# Mutations at the interface between an antibody Fv and BolA

A lysine projects from a helix of the metazoan protein BolA, flanked by acidic side chains, a leucine and further lysines. This mixed surface is the site for a series of designed antibody Fv variants. All structures and outcomes described here come from computation, and none is an experimental measurement.

The target sequence is: MAAETELELEIKKKLTDQLEPTHIELKDISGGCGKSFEVLIVSEKFKDKPLLERHRLVNGILSEEIKLLHAFSQKTYTPEQWHKMNN

The starting design is: VH: EVQLVQSGAEVKKPGESLKISCKGSGYTFTSRIIGWVRQMPGKGLEWMGDIFIYFGYATYSEKFKVQVTISADKSISTAYLQWSSLKASDTAMYYCARAERVSSRAYTIYFAYWGQGTLVTVSS VL: DIVMTQTPLSLSVTPGQPASISCRSSQSSLGSNGDKNLHWYLQKPGQSPQLLIYKVSSRASGVPDRFSGSGSGTDFTLKISRVEAEDVGVYYCSQQRATRITFGQGTKVEIK

Here is the predicted structure of the unmutated complex.
């Protein structure tokens, strides 16, 4: 329980450190069990990268953490893409 | 009672390697994040980086990112600060500190408990 | 890079009188956990730093109520309502933005 809460926070910290997002959301999609997450990341570091490369980058950053998860999904945007979606 | 015990003072020559340690005891299980803070003689505090011991991921200040390695051994609740090649400018007091999270839902931290410091002197 | 500027850098206080230390950051902590990522530490002569105030205004365990913190945005203040001899030392603010932590340069408090 405590380790599962810490996992969520450390995932968010690590993604923030490595990707310097302008926006990040982490959602527990397991009903509170802390083993399945969806992340939404808005970062300039996704510029000029196709979706598959973005997902590989994120999975590479979280390679050890993903081993502890039942499910992990991601939504990745550039700040420009994010801005267009919200206008 | 939370205690952080650091390894003893070091006297080294430029170019030598060094690894200093910070061992914690009396912990609760709420957080095991250790920060490293440098204080040069007569100067202020500088955050070097921190590590969540359980996962072993270290976050670094840009200033120190290529100068030191922060690591941990979770089996003995110990964090390390390591240089591959010391310089005279590395002469300083080095503190470790145990962090607490700002809230149960925040990854941000403050340093609640501090070690006694390790004096590192590097001179030719 | 966040720059944390403390004023004054040195303060000489008559015992029993108030003291005030300002901490100003070059950037707001907006877009993270808000302004509650500002903390204060005291380093007494010959000692390790110790936590004094966390989350802008919360006193650490054992810290007397003559210490108070306030502020928001880029401007924060530590106040000592009545300085005592045991309050001598160097006071540091710190802020965290994203994963980066920065200390102010310190304010030395002395008794005159």
């Amino acid at each position: 329980m405590a380790a599962e809460t810490e996992l969520e926070l450390e995932i968010k910290k690590k993604l923030t450190d490595q990707l310097e997002p302008t926006h990040i959301e982490l959602k527990d999609i397991s009903g509170g069990c802390g083993k399945s997450f969806e992340v939404l990341i808005v970062s300039e570091k996704f510029k000029d990268k196709p979706l598959l490369e973005r997902h590989r980058l994120v999975n590479g950053i979280l390679s050890e953490e993903i081993k502890l998860l039942h499910a992990f999904s991601q939504k990745t945007y550039t700040p420009e893409q994010w801005h267009k979606m919200n206008n | 009672e939370v205690q952080l015990v650091q390894s003893g003072a070091e006297v080294k020559k430029p170019g030598e390697s060094l690894k200093i340690s910070c061992k914690g005891s009396g912990y609760t299980f709420t957080s095991r994040i250790i920060g490293w803070v440098r204080q040069m003689p007569g100067k202020g505090l500088e955050w070097m980086g921190d590590i969540f011991i359980y996962f072993g991921y270290a976050t670094y200040s840009e200033k120190f990112k290529v100068q030191v390695t922060i690591s941990a051994d979770k089996s003995i609740s110990t964090a390390y600060l390591q240089w591959s090649s010391l310089k005279a400018s590395d002469t300083a007091m080095y503190y470790c500190a145990r962090a607490e999270r700002v809230s149960s839902r925040a990854y941000t931290i403050y340093f609640a408990y501090w070690g006694q410091g390790t004096l590192v002197t590097v001179s030719s | 890079d966040i720059v944390m500027t403390q004023t004054p850098l040195s303060l000489s206080v008559t015992p029993g009188q108030p003291a005030s230390i300002s901490c100003r950051s070059s950037q707001s902590s907006l877009g993270s956990n808000g302004d509650k990522n500002l903390h204060w530490y005291l380093q007494k002569p010959g000692q390790s730093p110790q936590l004094l105030i966390y989350k802008v205004s919360s006193r650490a365990s054992g810290v007397p109520d003559r210490f108070s913190g306030s502020g928001s945005g880029t401007d924060f203040t530590l106040k000592i309502s009545r300085v005592e001899a045991e309050d001598v030392g160097v006071y540091y603010c710190s802020q965290q933005r994203a994963t980066r932590i920065t200390f102010g340069q310190g304010t030395k408090v002395e008794i005159k």

Numbering runs sequentially along each chain and follows no antibody scheme; binder residues are labelled heavy or light. In the starting model the lysine, target Lys13, forms a salt bridge with heavy Asp50. Heavy Phe52, Phe55, Tyr57 and Tyr107 lie along the helix, heavy Arg101 pairs with target Glu6 and Glu10, and light Thr99 hydrogen-bonds to target Asp17. Each candidate is made from, and compared with, the baseline, meaning the best design up to that point.

## Heavy Ile33→Lys, heavy Asp50→Trp and light Thr99→Gln

For predicted binding to BolA, these three mutations together are very harmful. In the baseline, heavy Ile33 only grazes target Glu10, heavy Asp50 pairs with target Lys13, and light Thr99 rests against target Thr16 and Asp17. The candidate cannot be placed reliably on the target, so its contacts are unknown. Exchanging a charge partner for a bulky indole is a plausible cause, but the mutations cannot be judged separately. The starting design remains the baseline.

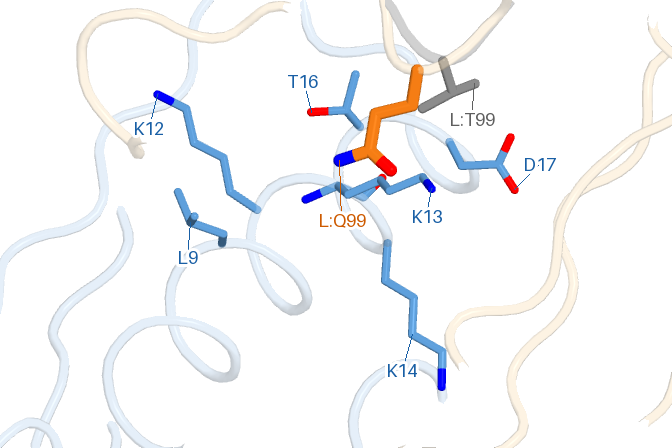
Light Thr99→Gln is overlaid on the earlier pose near target Thr16 and Asp17, with the old side chain gray, the new one orange and target residues blue. Only one of the repeated predictions is pictured each time, with dashes for its possible hydrogen bonds; some don't hold up in repeat predictions, and the text doesn't count them.

## Heavy Asp50→Gly, Tyr57→Phe and Tyr107→Phe

For this binder, the combination is predicted to hinder binding severely, and it is discarded. It removes the carboxylate facing target Lys13 and the hydroxyls of two heavy-chain tyrosines: Tyr57, which hydrogen-bonds to target Asp17 and Gln18, and Tyr107, which covers target Leu9, Lys12, Lys13 and Thr16. No dependable bound structure emerges. Since both rings survive, the loss may reflect missing polar groups or the added flexibility of glycine.

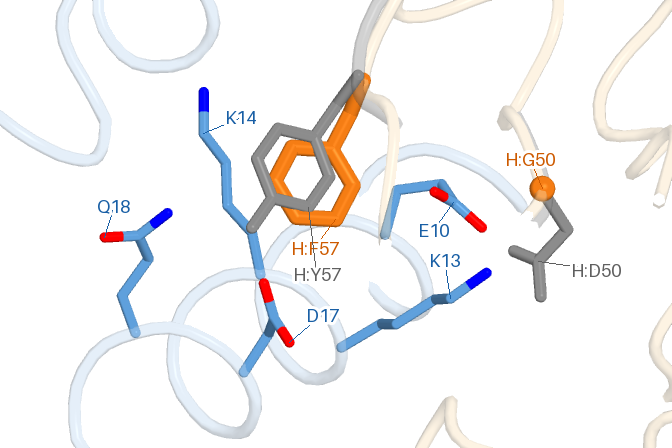
Heavy Tyr57→Phe and Asp50→Gly are overlaid on the earlier pose beside target Lys13, Asp17 and Gln18.

## Heavy Phe52→Lys

Introduced alone, heavy Phe52→Lys is a major setback for modelled binding and is not retained. The phenylalanine lies against target Glu6 and Glu10, so a positive charge might seem suitable, yet the lysine variant has no well-defined position on BolA. This suggests that the site favors a nonpolar side chain, able to cover the methylene groups of charged residues without burying a charge of its own.

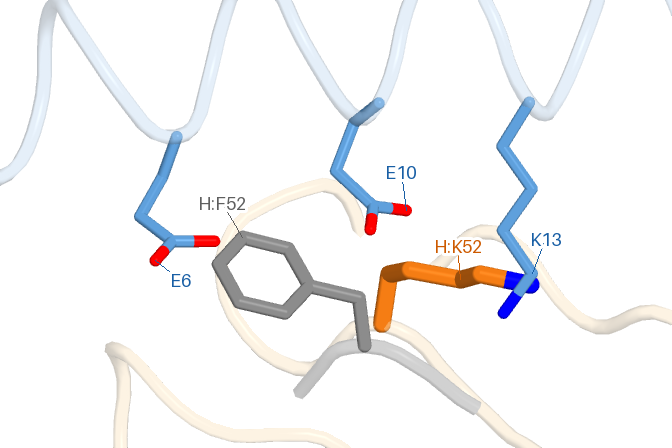
Heavy Phe52→Lys is superimposed on the earlier pose with target Glu6, Glu10 and Lys13.

## Heavy Tyr57→Val

With heavy Tyr57→Val in place, the Fv is expected to bind far worse, and the baseline stands. The tyrosine contacts target Lys14 and Asp17 and hydrogen-bonds to Asp17 and Gln18, whereas the valine meets target Glu65 in a shifted pose. Heavy Phe52 and Phe55 both lose target Glu10, which now lies close to the like charge of heavy Asp50. New hydrogen bonds to target Lys13 and Lys14 apparently do not compensate. A short, branched side chain may be unable to hold the loop in register along the helix.

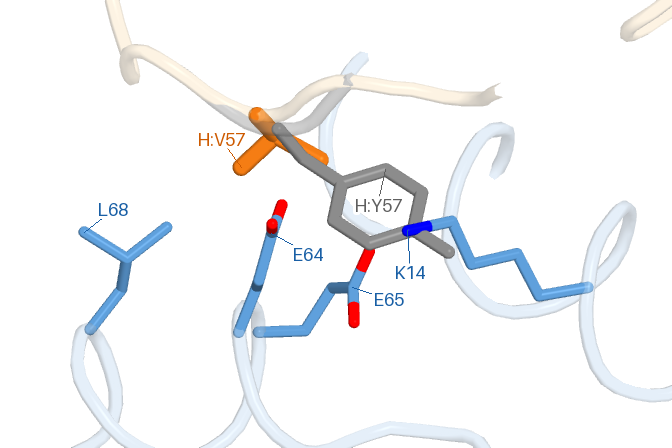
Heavy Tyr57→Val appears near target Lys14, Glu65 and Leu68, with the old binder laid onto the new pose.

## Heavy Ala106→Thr

For computed binding, heavy Ala106→Thr is beneficial, and this candidate becomes the baseline. The alanine makes only marginal contact with target Leu9, while the threonine reaches target Ile24 on a strand. The pose also moves: heavy Ile33 and Phe52 gain contact with target Leu9, the latter also with target Lys13, and heavy Arg101 gives up its salt bridges to target Glu6 and Glu10. The added nonpolar contact seems to outweigh those ion pairs, so the benefit may come from the whole rearrangement.

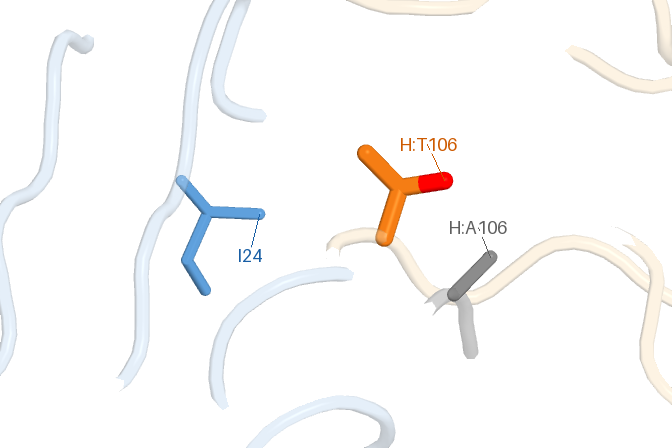
Heavy Ala106→Thr appears beside target Ile24, with the old binder laid onto the new pose.

## Heavy Tyr107→Asn

In this Fv, heavy Tyr107→Asn hinders predicted binding and is set aside. The tyrosine spans target Leu9, Lys12, Lys13 and Thr16 and hydrogen-bonds to Lys13; the asparagine merely touches Lys13. Heavy Arg105 gains a backbone hydrogen bond to target Lys12, but other contacts lapse, including a salt bridge between heavy Arg101 and target Glu4. A small amide probably cannot replace a ring that covers successive helical turns.

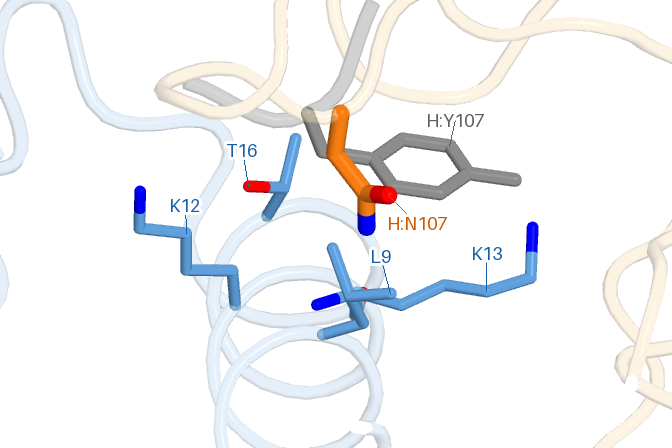
Heavy Tyr107→Asn is shown with target Leu9, Lys12, Lys13 and Thr16.

## Heavy Thr59→Lys

Introduced into the baseline, heavy Thr59→Lys is a severe setback for predicted binding and is dropped. The threonine hydrogen-bonds to target Lys13 and sits against target Asp17. The candidate yields no trustworthy complex, but a reasonable inference is that a long cationic side chain crowds and repels target Lys13, despite the acid nearby.

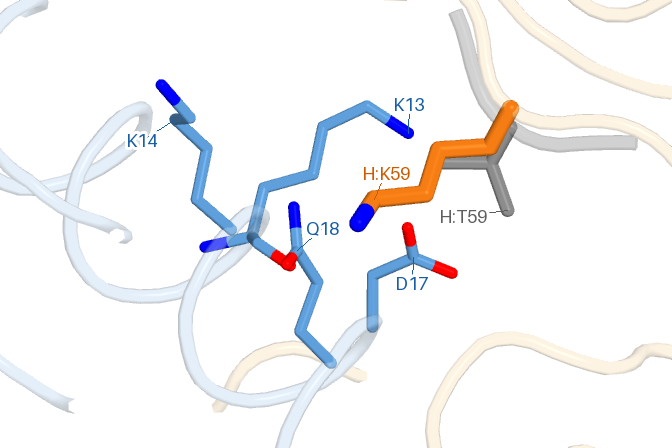
Heavy Thr59→Lys is overlaid on the earlier pose near target Lys13, Lys14, Asp17 and Gln18.

## Light Gly31→Tyr

With light Gly31→Tyr in place, the Fv is expected to bind better, and the mutation joins heavy Thr106 in the baseline. The glycine, in CDR-L1, shares a main-chain hydrogen bond with target Thr22. The tyrosine instead rests against that strand residue, and elsewhere heavy Tyr57 gains contact with target Glu10. The ring plausibly helps by burying surface where glycine offers no side chain.

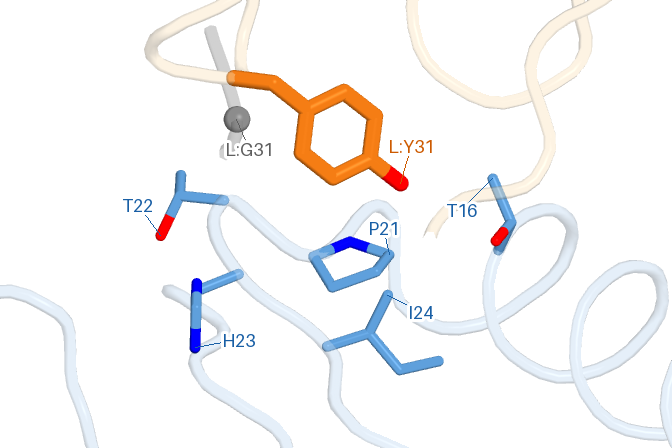
Light Gly31→Tyr is shown with target Pro21, Thr22, His23 and Ile24.

## Heavy Phe55→Ser

For modelled binding, heavy Phe55→Ser is essentially inconsequential, and the baseline keeps its phenylalanine. The ring covers target Glu6, Leu7 and Glu10, whereas the serine touches only Glu10 but also hydrogen-bonds to it. Contacts of heavy Tyr57 with target Glu10 and of heavy Thr106 with target Ile24 disappear. The new polar bond may offset the reduced packing.

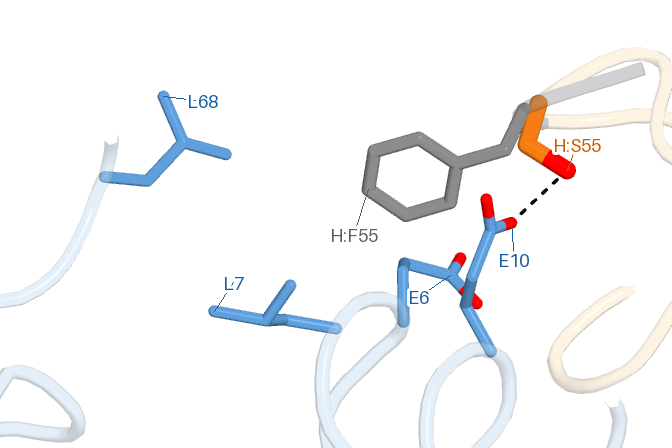
Heavy Phe55→Ser is shown with target Glu6, Leu7, Glu10 and Leu68.

## Heavy Phe55→Pro

For this binder, heavy Phe55→Pro greatly hinders computed binding and is rejected. Like serine, proline retains only target Glu10 among the ring's partners, but it offers no hydrogen bond. Its neighbors are disturbed too: heavy Phe52 loses target Lys13 and heavy Tyr54 loses target Glu6, although heavy Tyr57 and Thr59 make new contacts with target Lys13. Because serine is tolerated, loss of the ring is an insufficient explanation. Proline's constrained backbone, which lacks an amide hydrogen, probably distorts CDR-H2.

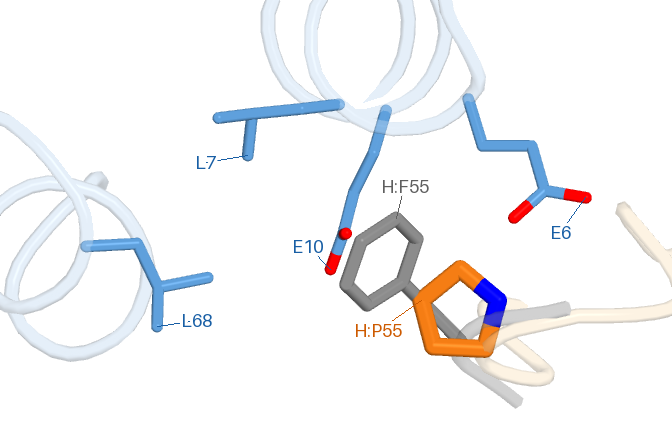
Heavy Phe55→Pro is drawn beside target Glu6, Leu7, Glu10 and Leu68.

## Heavy Tyr107→Ala

Introduced into this Fv, heavy Tyr107→Ala is a setback for predicted binding, so the tyrosine stays. Alanine still touches target Lys12 and Lys13 but reaches neither Leu9 nor Thr16. Asparagine loses the same two partners, which supports the view that this position needs a side chain broad enough to span them.

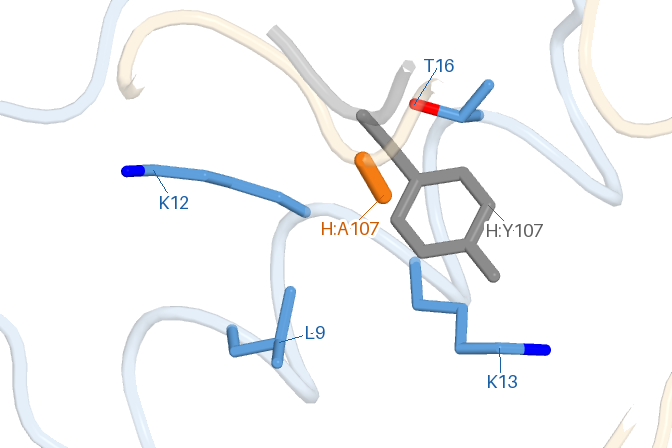
Heavy Tyr107→Ala is drawn beside target Leu9, Lys12, Lys13 and Thr16.

## Heavy Phe52→Leu, Phe55→Ile and Arg101→Gln

With these three mutations in place, the Fv is expected to bind about as well as before, and none is carried forward. Heavy Leu52 keeps target Leu9, Glu10 and Lys13 but loses Glu6, while heavy Ile55 keeps target Glu6 and Glu10 but loses Leu7. Heavy Gln101 hydrogen-bonds to target Glu4 and Lys12, replacing an arginine that pairs with the first and brings a like charge near the second.

Elsewhere, heavy Arg32 gains a salt bridge to target Glu4 and hydrogen bonds to the backbone of Glu4 and Thr5, while heavy Tyr57 loses contacts with target Glu10, Asp17 and Gln18. Gains and losses appear to cancel, though each mutation need not be neutral alone.

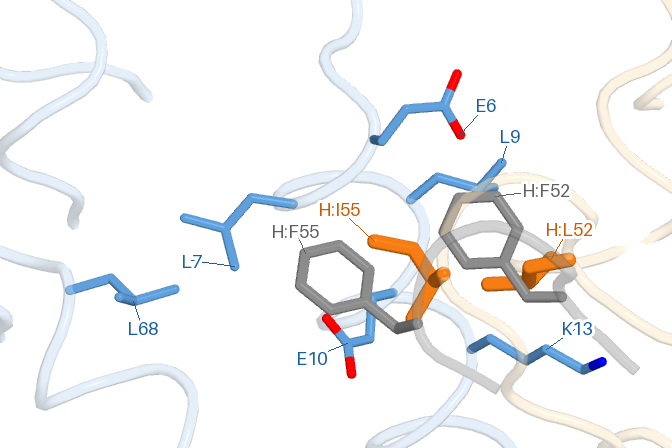
Heavy Phe52→Leu and Phe55→Ile are shown with target Glu6, Leu7, Leu9, Glu10 and Lys13.

## Heavy Tyr107→Lys, light Tyr31→Lys and light Ala98→Val

For predicted binding to the target, this set is highly damaging, and the baseline is unchanged. Lysines replace the heavy-chain ring lying over target Lys12 and Lys13 and the light-chain ring beside target Thr22, while valine adds bulk next to target Glu20. No reliable pose is obtained. Lost aromatic packing and repulsion from the target's lysines are likely contributors, but their shares cannot be assigned.

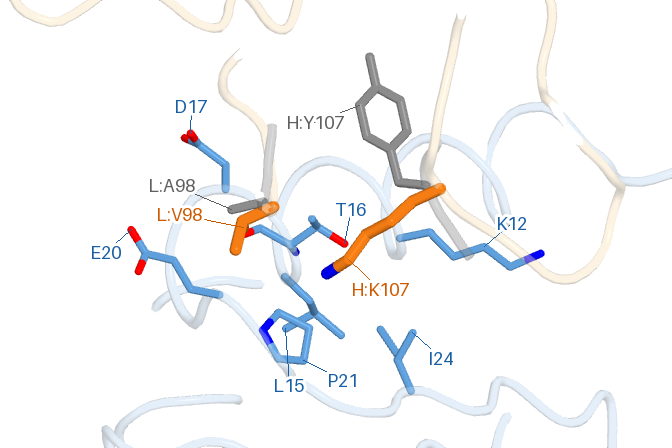
Heavy Tyr107→Lys and light Ala98→Val are overlaid on the earlier pose near target Lys12, Thr16 and Glu20.

## Heavy Phe52→Ile, Tyr57→Phe and Ser104→Thr

For this binder, the three mutations together help modelled binding, and all enter the baseline. Heavy Ile52 retains target Leu9, Glu10 and Lys13 while releasing Glu6. Heavy Phe57 stays against target Glu10, Lys13 and Lys14, loses the tyrosine's hydrogen bonds to Asp17 and Gln18, and gains a backbone hydrogen bond to Lys13. Heavy Thr104 preserves the serine's backbone bond to target Lys12.

Heavy Arg32 also engages target Glu4 and Thr5, and heavy Thr59 loses its hydrogen bond to target Lys13. The same arginine contacts arise in the neutral candidate containing heavy Leu52, so they do not guarantee a gain. A better overall seating of CDR-H2 is one possible explanation.

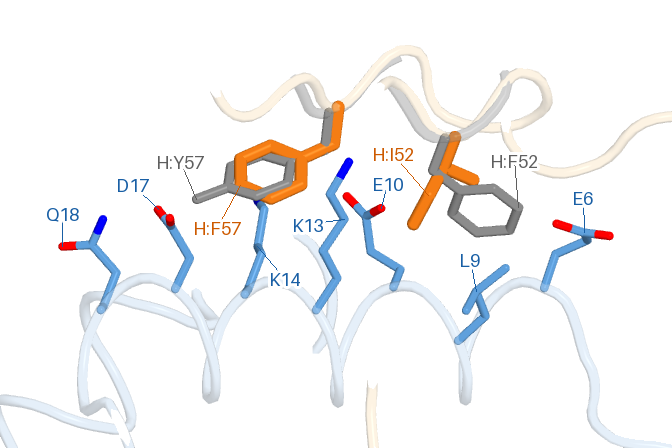
Heavy Tyr57→Phe and Phe52→Ile are shown with target Leu9, Glu10, Lys13, Lys14 and Asp17.

## Heavy Thr104→Ser

Introduced into the new baseline, the reversion heavy Thr104→Ser is a neutral change for computed binding, and threonine is kept. Both residues make the backbone hydrogen bond to target Lys12, and a salt bridge between light Arg100 and target Glu20 is lost without evident cost. The preceding improvement therefore probably arises from heavy position 52, position 57 or both.

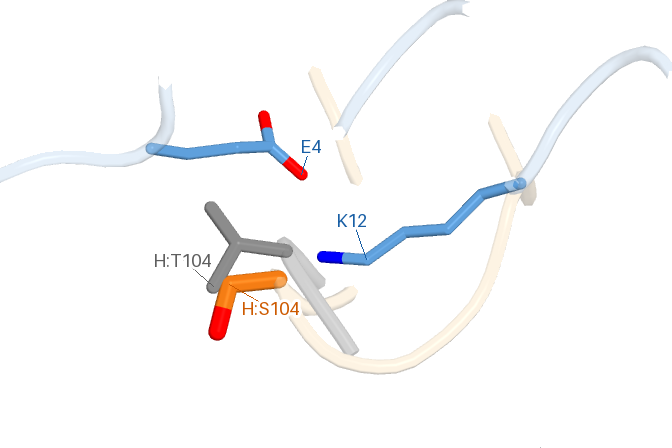
Heavy Thr104→Ser is shown with target Glu4 and Lys12.

## Heavy Thr104→Arg

With heavy Thr104→Arg in place, predicted binding is about the same, and the baseline stands. The arginine keeps the backbone bond to target Lys12, touches target Glu4 and hydrogen-bonds to the backbone of target Ala2. However, it puts a positive charge near target Lys12, which also loses its contact with heavy Tyr107. These effects may balance, or the side chain may matter little where the shared contact runs through the main chain.

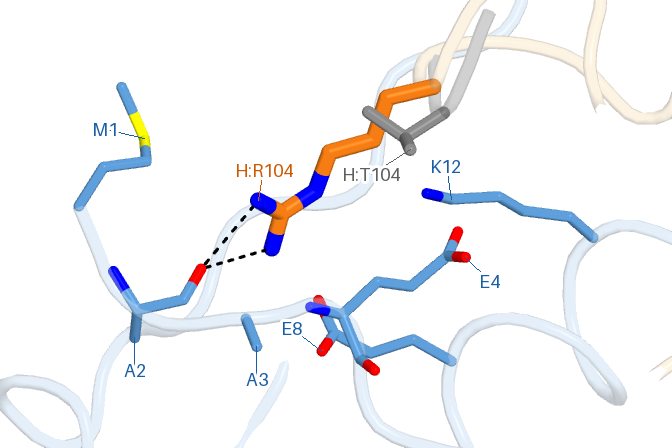
Heavy Thr104→Arg is shown with target Ala2, Glu4, Glu8 and Lys12.

## Heavy Asp50→Asn, heavy Ile52→Pro and light Ser32→Arg

For modelled binding to BolA, these mutations together are very harmful, and none is retained. In the baseline, heavy Asp50 makes a salt bridge and a backbone hydrogen bond with target Lys13, heavy Ile52 lies against target Leu9, Glu10 and Lys13, and light Ser32 just brushes target Thr22. The candidate's placement is too uncertain to reveal its contacts. Neutralizing the lysine's partner and constraining CDR-H2 with proline could both contribute, as could the bulkier arginine, but no single mutation can be held responsible.

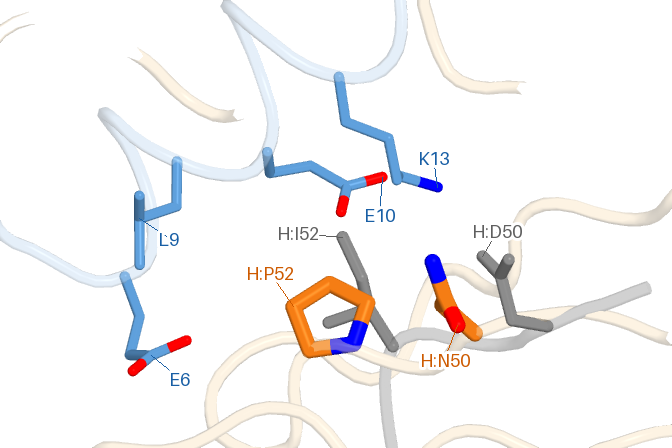
Heavy Ile52→Pro and Asp50→Asn are overlaid on the earlier pose near target Glu6, Leu9, Glu10 and Lys13.

## The resulting design and the preferences of the site

The best design in the series carries heavy Phe52→Ile, Tyr57→Phe, Ser104→Thr and Ala106→Thr, together with light Gly31→Tyr. It is predicted to bind far better than the starting design, and its interface is modelled with confidence.

Its sequence is: VH: EVQLVQSGAEVKKPGESLKISCKGSGYTFTSRIIGWVRQMPGKGLEWMGDIIIYFGFATYSEKFKVQVTISADKSISTAYLQWSSLKASDTAMYYCARAERVSTRTYTIYFAYWGQGTLVTVSS VL: DIVMTQTPLSLSVTPGQPASISCRSSQSSLYSNGDKNLHWYLQKPGQSPQLLIYKVSSRASGVPDRFSGSGSGTDFTLKISRVEAEDVGVYYCSQQRATRITFGQGTKVEIK

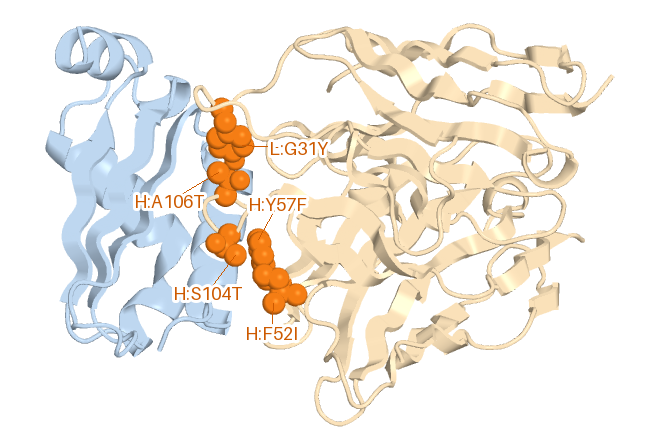
The final complex is shown with BolA in pale blue, the Fv in pale orange and the side chains that differ from the start as orange spheres.

The predictions favor a binder that surrounds target Leu9, Glu10 and Lys13 with nonpolar surface while giving the lysine an acidic partner. Heavy Asp50 is that partner; every candidate replacing it fares far worse, although none changes it alone. Around it, the favored residues are a hydrophobic side chain at heavy 52, an aromatic ring at heavy 57, whose hydroxyl appears dispensable alongside heavy Ile52, and a broad tyrosine at heavy 107. Extending onto the target's strand also improves modelled binding, with threonine at heavy 106 against target Ile24 and tyrosine at light 31 against target Thr22.

Polar contacts border this core, from heavy Arg32 and Arg101 at target Glu4 to light Thr99 at target Asp17, though their individual worth is untested. Heavy 104 accepts serine, threonine or arginine, and heavy 55 accepts a small hydrogen-bond donor in place of its ring. The predictions disfavor proline at heavy 55, small side chains at heavy 57 and 107, and lysine at heavy 52 or 59, where it would lie beside the target's own Lys13.